Tuning a minibinder against a Chitinophaga DUF1905 protein

A tryptophan in a loop, just after two glycines, is the most distinctive residue at this site on the target, a DUF1905 domain-containing protein from Chitinophaga. The structures and binding effects here all come from computation and may be mistaken.

Target sequence: MQTPLCNKKYQLQKFPGKGGWTYAHIPEASNGKRKISVFTKVSGTIDDYAITNATLMSMGERRYFIPVNAAIRKQIGKEAGDWVKIVLHIQEAGAPVAADEFTTCLKDEPAAWEHYKTFSKTEQQAWIRWVNEPAEEKTRVERIADAVTKIAKGKKFS

Starting binder, 84 residues: DDELENLVKVLKANVKEFFPDELKGYKKGDKSALDKFRSGELSRRSKVIFLYQFRQMLKQVYPDEKEKAKRYYRKFKDVLNENQ

Predicted complex (target, then binder):
């Protein structure tokens, strides 16, 4: 298939201060040929833990990291300071936006939620399908925002 | 809350990449996109994108702690919207 974005051992680090996340800095995200953004989805493994539909997050200054959350650390038995093998591949498409995620976006905009509540199930499904029509994550997210904006004005899909 | 402070730090680093068009042409010292969100200067469209991305970050960091993630989302959103 494709060459992985990264395939190395990384030392787990922790952001300073209480409540800091455990993470791995991924220099390959900055130095590779392929464009990486905060919308880019990745899949692969951290030791034996399979990950999918994950995002690399910015550290500022074009540096990117992947959080190694508590569920991962518990399963692989590792913590900050330990070394983990990380293999990541760039995903062509992210997971579809779920209906409950879309309604959460609408609820954050009360005018949109009040209109959406009155739509038929068919109308509601049409919006969700339209949001999910693109394969690219950034475009899906932009469609969510466009949908919420239009619905806040009382517009129907068709 | 110390975990919330870490969230804000990470979010500030990420928010620049959520809204590159809104940051075009800004000089050193201009408000960050997060500061614009807090002051009510972001469009509805940009606020939706910001909050969606923030929820995805929370889901990735706290997959087994969904009630914590929901609490942080609500708390952060409420604090950021107080000045609107």
């Amino acid at each position: 298939m494709q060459t992985p974005l990264c395939n190395k051992k990384y030392q787990l680090q922790k952001f300073p201060g209480k409540g800091g996340w455990t993470y791995a800095h991924i220099p390959e995200a900055s130095n590779g040929k392929r464009k990486i953004s905060v919308f880019t989805k990745v899949s692969g493994t951290i030791d034996d833990y399979a990950i999918t539909n994950a995002t690399l997050m910015s550290m500022g200054e074009r540096r990117y990291f992947i959080p190694v959350n508590a569920a991962i650390r518990k399963q692989i038995g590792k913590e900050a300071g330990d070394w983990v093998k990380i293999v990541l591949h760039i995903q062509e498409a992210g997971a579809p936006v779920a209906a409950d995620e879309f309604t959460t976006c609408l609820k954050d905009e009360p005018a949109a939620w009040e209109h959406y509540k009155t739509f038929s199930k068919t109308e509601q499904q049409a919006w969700i399908r339209w949001v999910n029509e693109p394969a690219e994550e950034k475009t899906r997210v932009e469609r969510i925002a466009d949908a919420v904006t239009k619905i806040a004005k009382g517009k129907k899909f068709s | 809350d110390d975990e919330l402070e870490n969230l804000v730090k990470v979010l500030k680093a990420n928010v620049k990449e959520f809204f590159p068009d809104e940051l075009k042409g800004y000089k050193k010292g201009d408000k960050s996109a997060l500061d614009k969100f807090r002051s009510g200067e972001l469009s509805r469209r940009s606020k939706v994108i910001f909050l969606y991305q923030f929820r995805q970050m929370l889901k990735q960091v706290y997959p087994d702690e969904k009630e914590k993630a929901k609490r942080y989302y609500r708390k952060f959103k409420d604090v950021l919207n107080e000045n609107q």

The binder's first helix lies against that tryptophan, W21, while its third reaches the target's helices around E101 and V141. Each trial mutates the template, meaning the best binder so far.

Trial 1 is V10A/A13I/F18Y/V48A. V10 touches target W21 and F65, A13 meets S58 and M59, F18 meets V38, and V48 rests on I144, A145 and V148. The set is predicted to be harmless. The alanines lose target F65 and I144, while Y18 adds F39, so losses and gains may cancel.

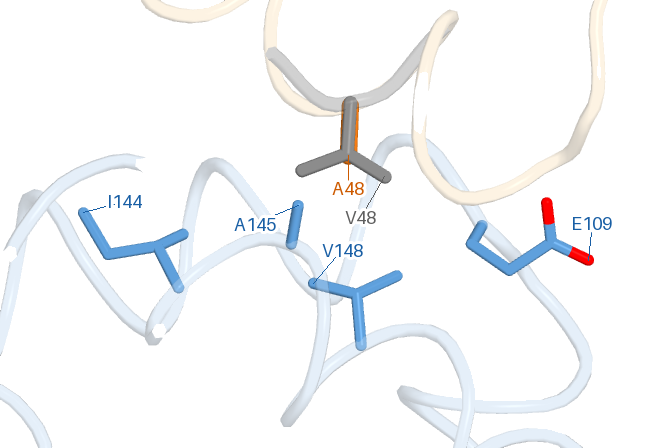
V48A, with the old side chain gray, the new one orange, and target E109, I144, A145 and V148 blue. Each close-up shows one of several predicted models, with close polar atoms joined by dashes; a bond that most other predictions lack is treated as absent in the text.

In trial 2, N14D/P63G, N14 starts out hydrogen bonded to the target's S58 backbone, and P63 leans on target N69. Predicted binding holds steady. D14 keeps a backbone bond there, and G63 only grazes N69, suggesting the proline contact matters little.

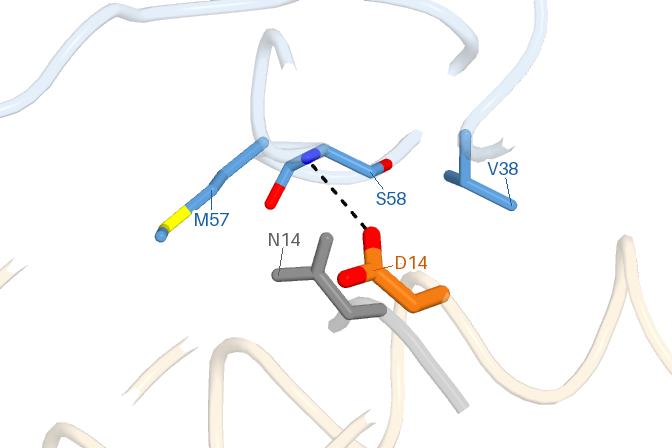
N14D beside target V38, M57 and S58.

Trial 3 tries N6S/E17V. N6 lies along target G19 to W21, and E17 touches V38 and hydrogen bonds to S58 and Y64. No real change is predicted. V17 cannot make those bonds, but S6 finds one to the target's K18 backbone, which may compensate.

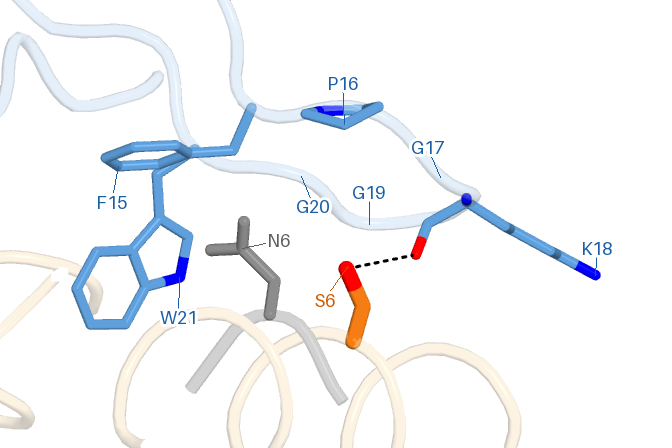
N6S at the target loop from F15 to W21.

Trial 4, Q53M/P63G, alters the residues against target F39 and N69, respectively. It is predicted to strengthen binding and becomes the template. Both new residues hardly touch those partners, so their contacts don't explain the gain. Elsewhere, binder N6 picks up target F15 and a bond to the P16 backbone, hinting at a small shift in fit.

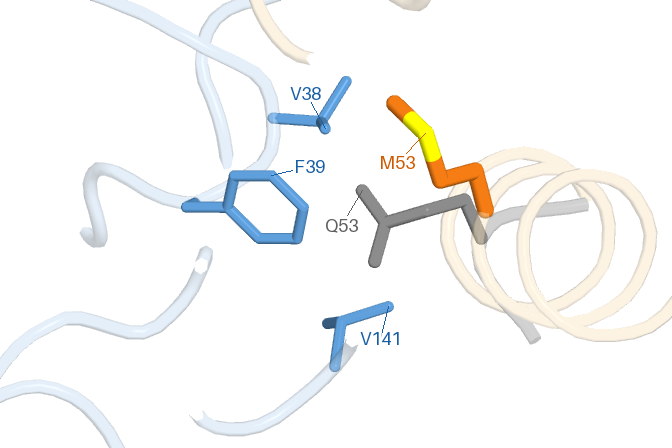
Q53M near target V38, F39 and V141.

Trial 5 combines V10F/E17R/F18E/F19W. V10 now sits against target F15, W21 and F65, E17 bonds to Y64, F18 touches S37 and F39, and F19 contacts F39, K138, V141 and E142. The predicted effect is neutral. F10 adds target M59, R17 keeps the Y64 bond, E18 forms a salt bridge with K138, and W19 bonds to E142. Extra contacts need not mean a better design.

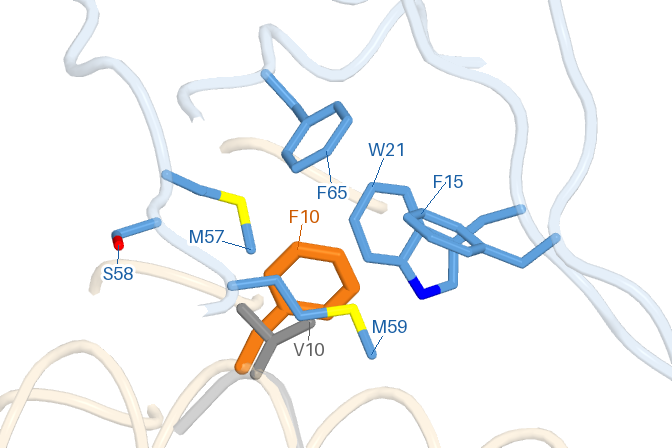
V10F among target F15, W21, M59 and F65.

Trial 6 is N14Q/F19Y. N14 touches target V38 and bonds to the S58 backbone, while F19 spans F39, K138, V141 and E142. These mutations are predicted to be harmless, probably because both are conservative. Q14 keeps the same partners, and Y19 trades target V141 for a bond to the K138 backbone.

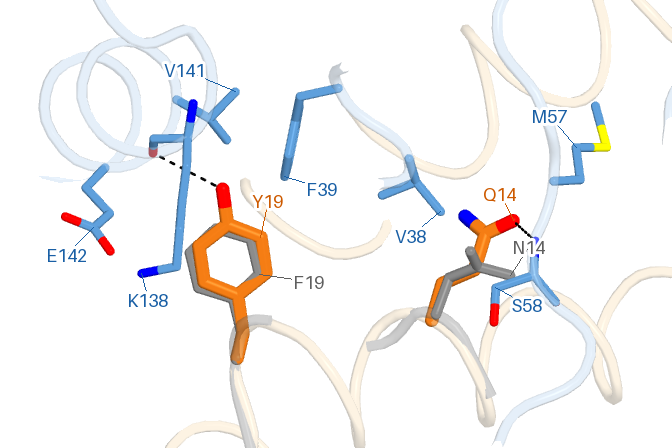
F19Y and N14Q with target V38, F39, S58, K138 and V141.

In trial 7, E3T/Q56F, E3 only brushes the target's tryptophan loop, and Q56 hydrogen bonds to target E101. Binding is predicted to stay level. T3 bonds to the backbone of target G19 and G20, and F56 settles on V38 and T55, while binder Q60 loses its bonds to T55 and N69. It looks like an even exchange.

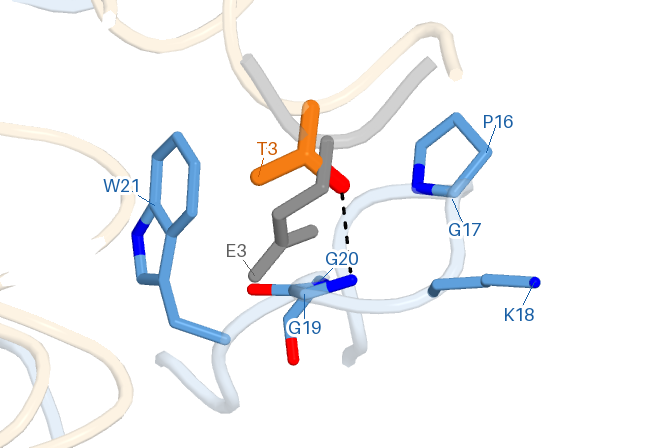
E3T beside target K18, G19, G20 and W21.

Trial 8, V10D/K47L, replaces the valine against target F15, W21 and F65 and a lysine paired with target E109. The pair is predicted to weaken binding. D10 retains only W21, and L47 has no lasting contact. A charge in an aromatic patch, costly to strip of water, is a plausible cause, since alanine and phenylalanine were tolerated there. The lost salt bridge could also contribute.

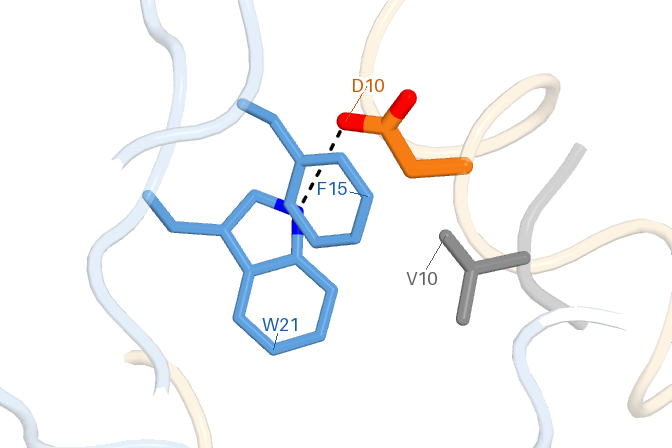
V10D near target F15 and W21, with the old binder laid onto the new pose.

Trial 9 brings N14Y/I49Y. N14 holds the target's S58 backbone, and I49 rests on target V141 and A145. The prediction is that this is harmful. Y14 bonds to the target's L56 backbone instead, and Y49 leaves A145 for E142. Either ring may be too bulky for a snug site.

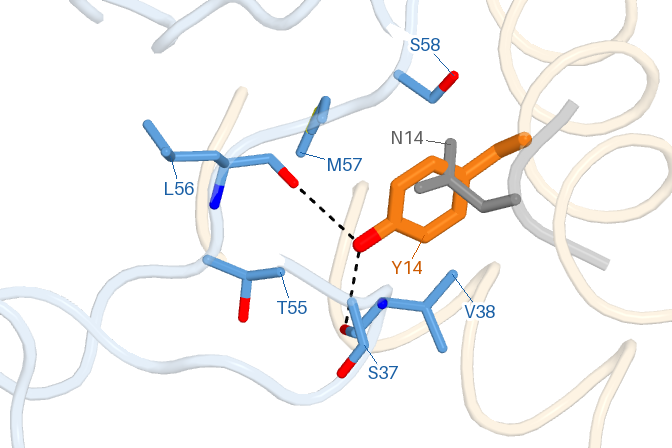
N14Y with target V38, L56, M57 and S58.

Trial 10 is E3S/L7Y/Y62V/Y73W. E3 skims the tryptophan loop, L7 touches target W21, Y62 grazes N69, and Y73 hydrogen bonds to D108. Together they are predicted to weaken binding. S3 and Y7 stay on the loop, but V62 and W73 make no stable contact, and binder F19 loses target F39, K138 and V141. Losing the tyrosine hydroxyl's bond to D108 is one possible reason among several.

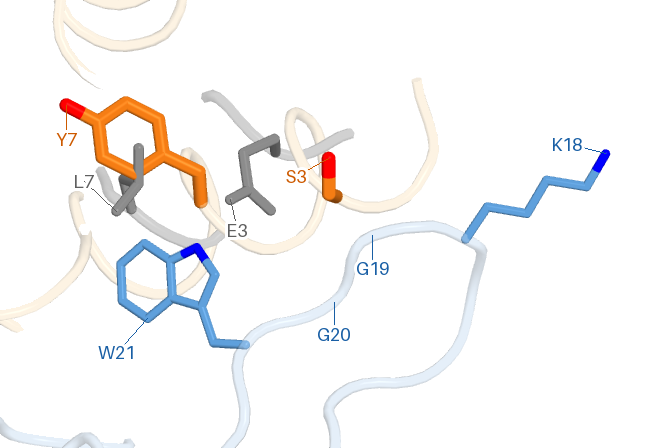
E3S and L7Y along target K18 to W21.

Trial 11 tests Y52Q/K59F. Y52 lies on target E101, V141 and I144, and K59 forms a salt bridge with E101. This is predicted to be harmless. F59 gives up the bridge, but Q52 keeps target V141 and I144, adds F39 and C105, and bonds to the V141 backbone, perhaps making up the difference.

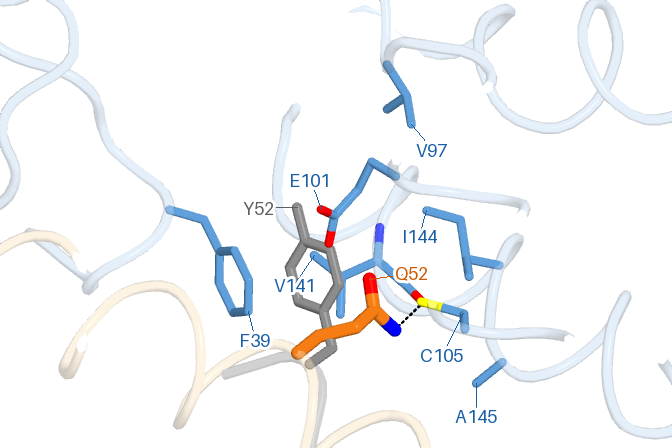
Y52Q among target F39, E101, C105, V141 and I144.

In trial 12, E3P/F18D, E3 is again only loosely on the tryptophan loop, and F18 touches target S37 and F39. Predicted binding is essentially unchanged. P3 meets target G19, while D18 keeps F39 and bonds to the V38 backbone and K138. Nearby polar partners may be why this spot accepts an acid.

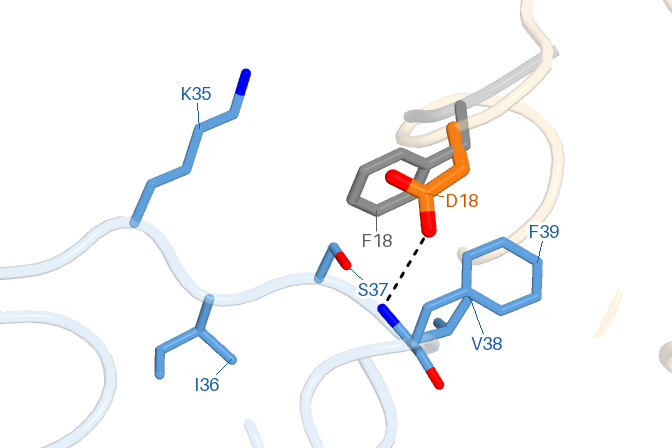
F18D near target S37, V38 and F39.

Trial 13, V10I/R44K, changes the valine in the aromatic patch and an arginine that pairs with target E109 and touches T149 and A152. The result is predicted to be neutral. I10 keeps target F15, W21 and F65, and K44 keeps only the salt bridge, so the arginine's other contacts seem dispensable.

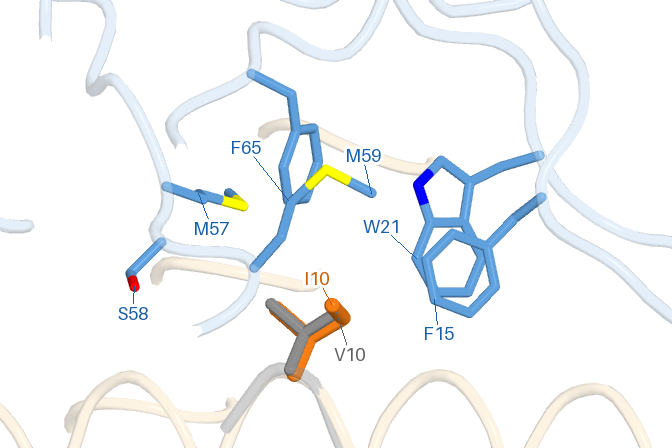
V10I against target F15, W21 and F65.

Trial 14 is R44Q/E65L, affecting the same arginine at target E109 and a glutamate that grazes target A70. Predicted binding is again about the same. Q44 hydrogen bonds to target E109 and T149, and L65 has no regular partner. A neutral hydrogen bond donor apparently suffices at position 44.

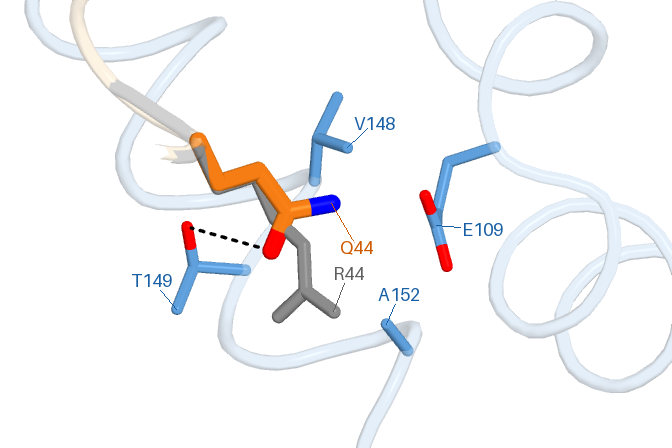
R44Q with target E109, T149 and A152.

Trial 15 makes K36L/L42F/V61I/K70E. Of these, only V61 steadily touches the target, at W21 and P67. The combination is predicted to be helpful and becomes the template. I61 adds target M57, plausibly filling a hydrophobic gap with its extra carbon. The other three remain off the interface but could affect the fold, so no single mutation gets the credit. Binder K47 loses its bridge to target E109, which suggests that bridge is optional.

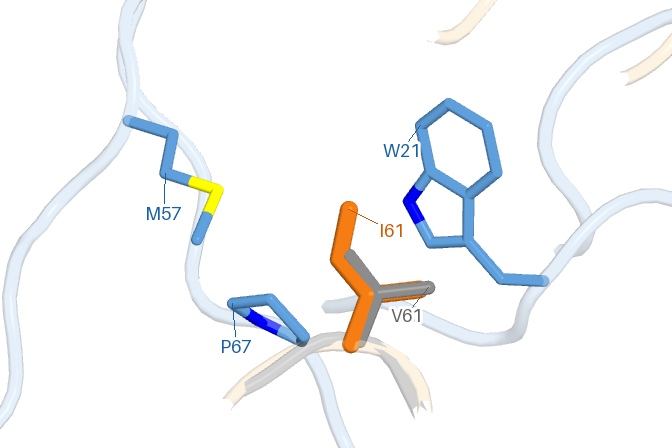
V61I beside target W21, M57 and P67.

Trial 16 is E3Y/L7M/F18I/Y62R. E3 and L7 touch target W21, F18 now spans F39, K138, V141 and E142, and Y62 brushes W21 and N69. The predicted effect is neither helpful nor harmful. Y3 and M7 stay on W21, I18 keeps F39 and K138, and R62 makes no lasting contact. Keeping W21 covered may be enough here.

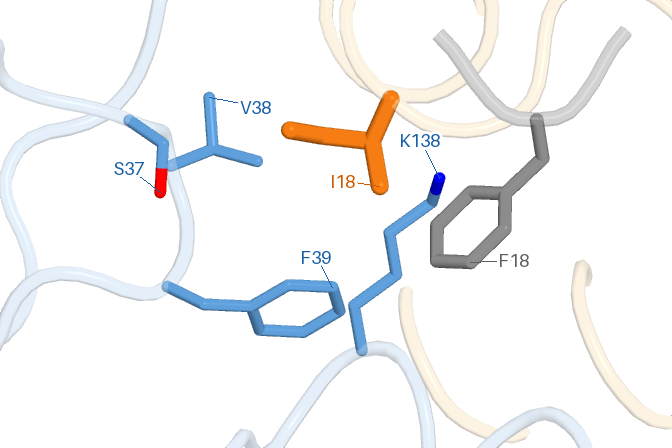
F18I near target V38, F39 and K138, with the old binder laid onto the new pose.

The best design is the one from trial 15, carrying Q53M/P63G and K36L/L42F/V61I/K70E. It is predicted to be far better than the start, with a confidently modelled interface.

Final binder: DDELENLVKVLKANVKEFFPDELKGYKKGDKSALDLFRSGEFSRRSKVIFLYMFRQMLKQIYGDEKEKAERYYRKFKDVLNENQ

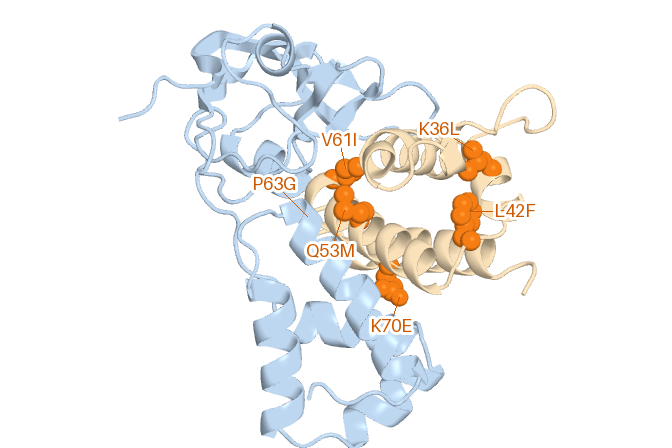
The final complex, with the target pale blue, the binder pale orange, and side chains that differ from the start as orange spheres.

The predictions favor hydrophobic cover for the target's W21 and neighboring F15, F65, M57 and P67, supplied by binder L7, V10 and I61. Position 10 accepts nonpolar side chains of several sizes. Position 14 suits a modest polar residue that bonds to the target's S58 backbone. On the target's V141 to V148 surface, the favored design places V48, I49, Y52 and M53, though alanine at 48 and glutamine at 52 are tolerated.

The target's acidic E101, D108, E109 and D146 are met by basic or hydrogen bonding groups, including binder R44, R45, R55, Y73 and K77. Of those, R45, R55 and K77 were never varied, so their importance is inferred from contacts alone. Positions 3, 17 and 18 look permissive. The predictions argue against aspartate at 10, tyrosines at 14 and 49, and the set that replaces Y73, remembering that each suspect came with other mutations.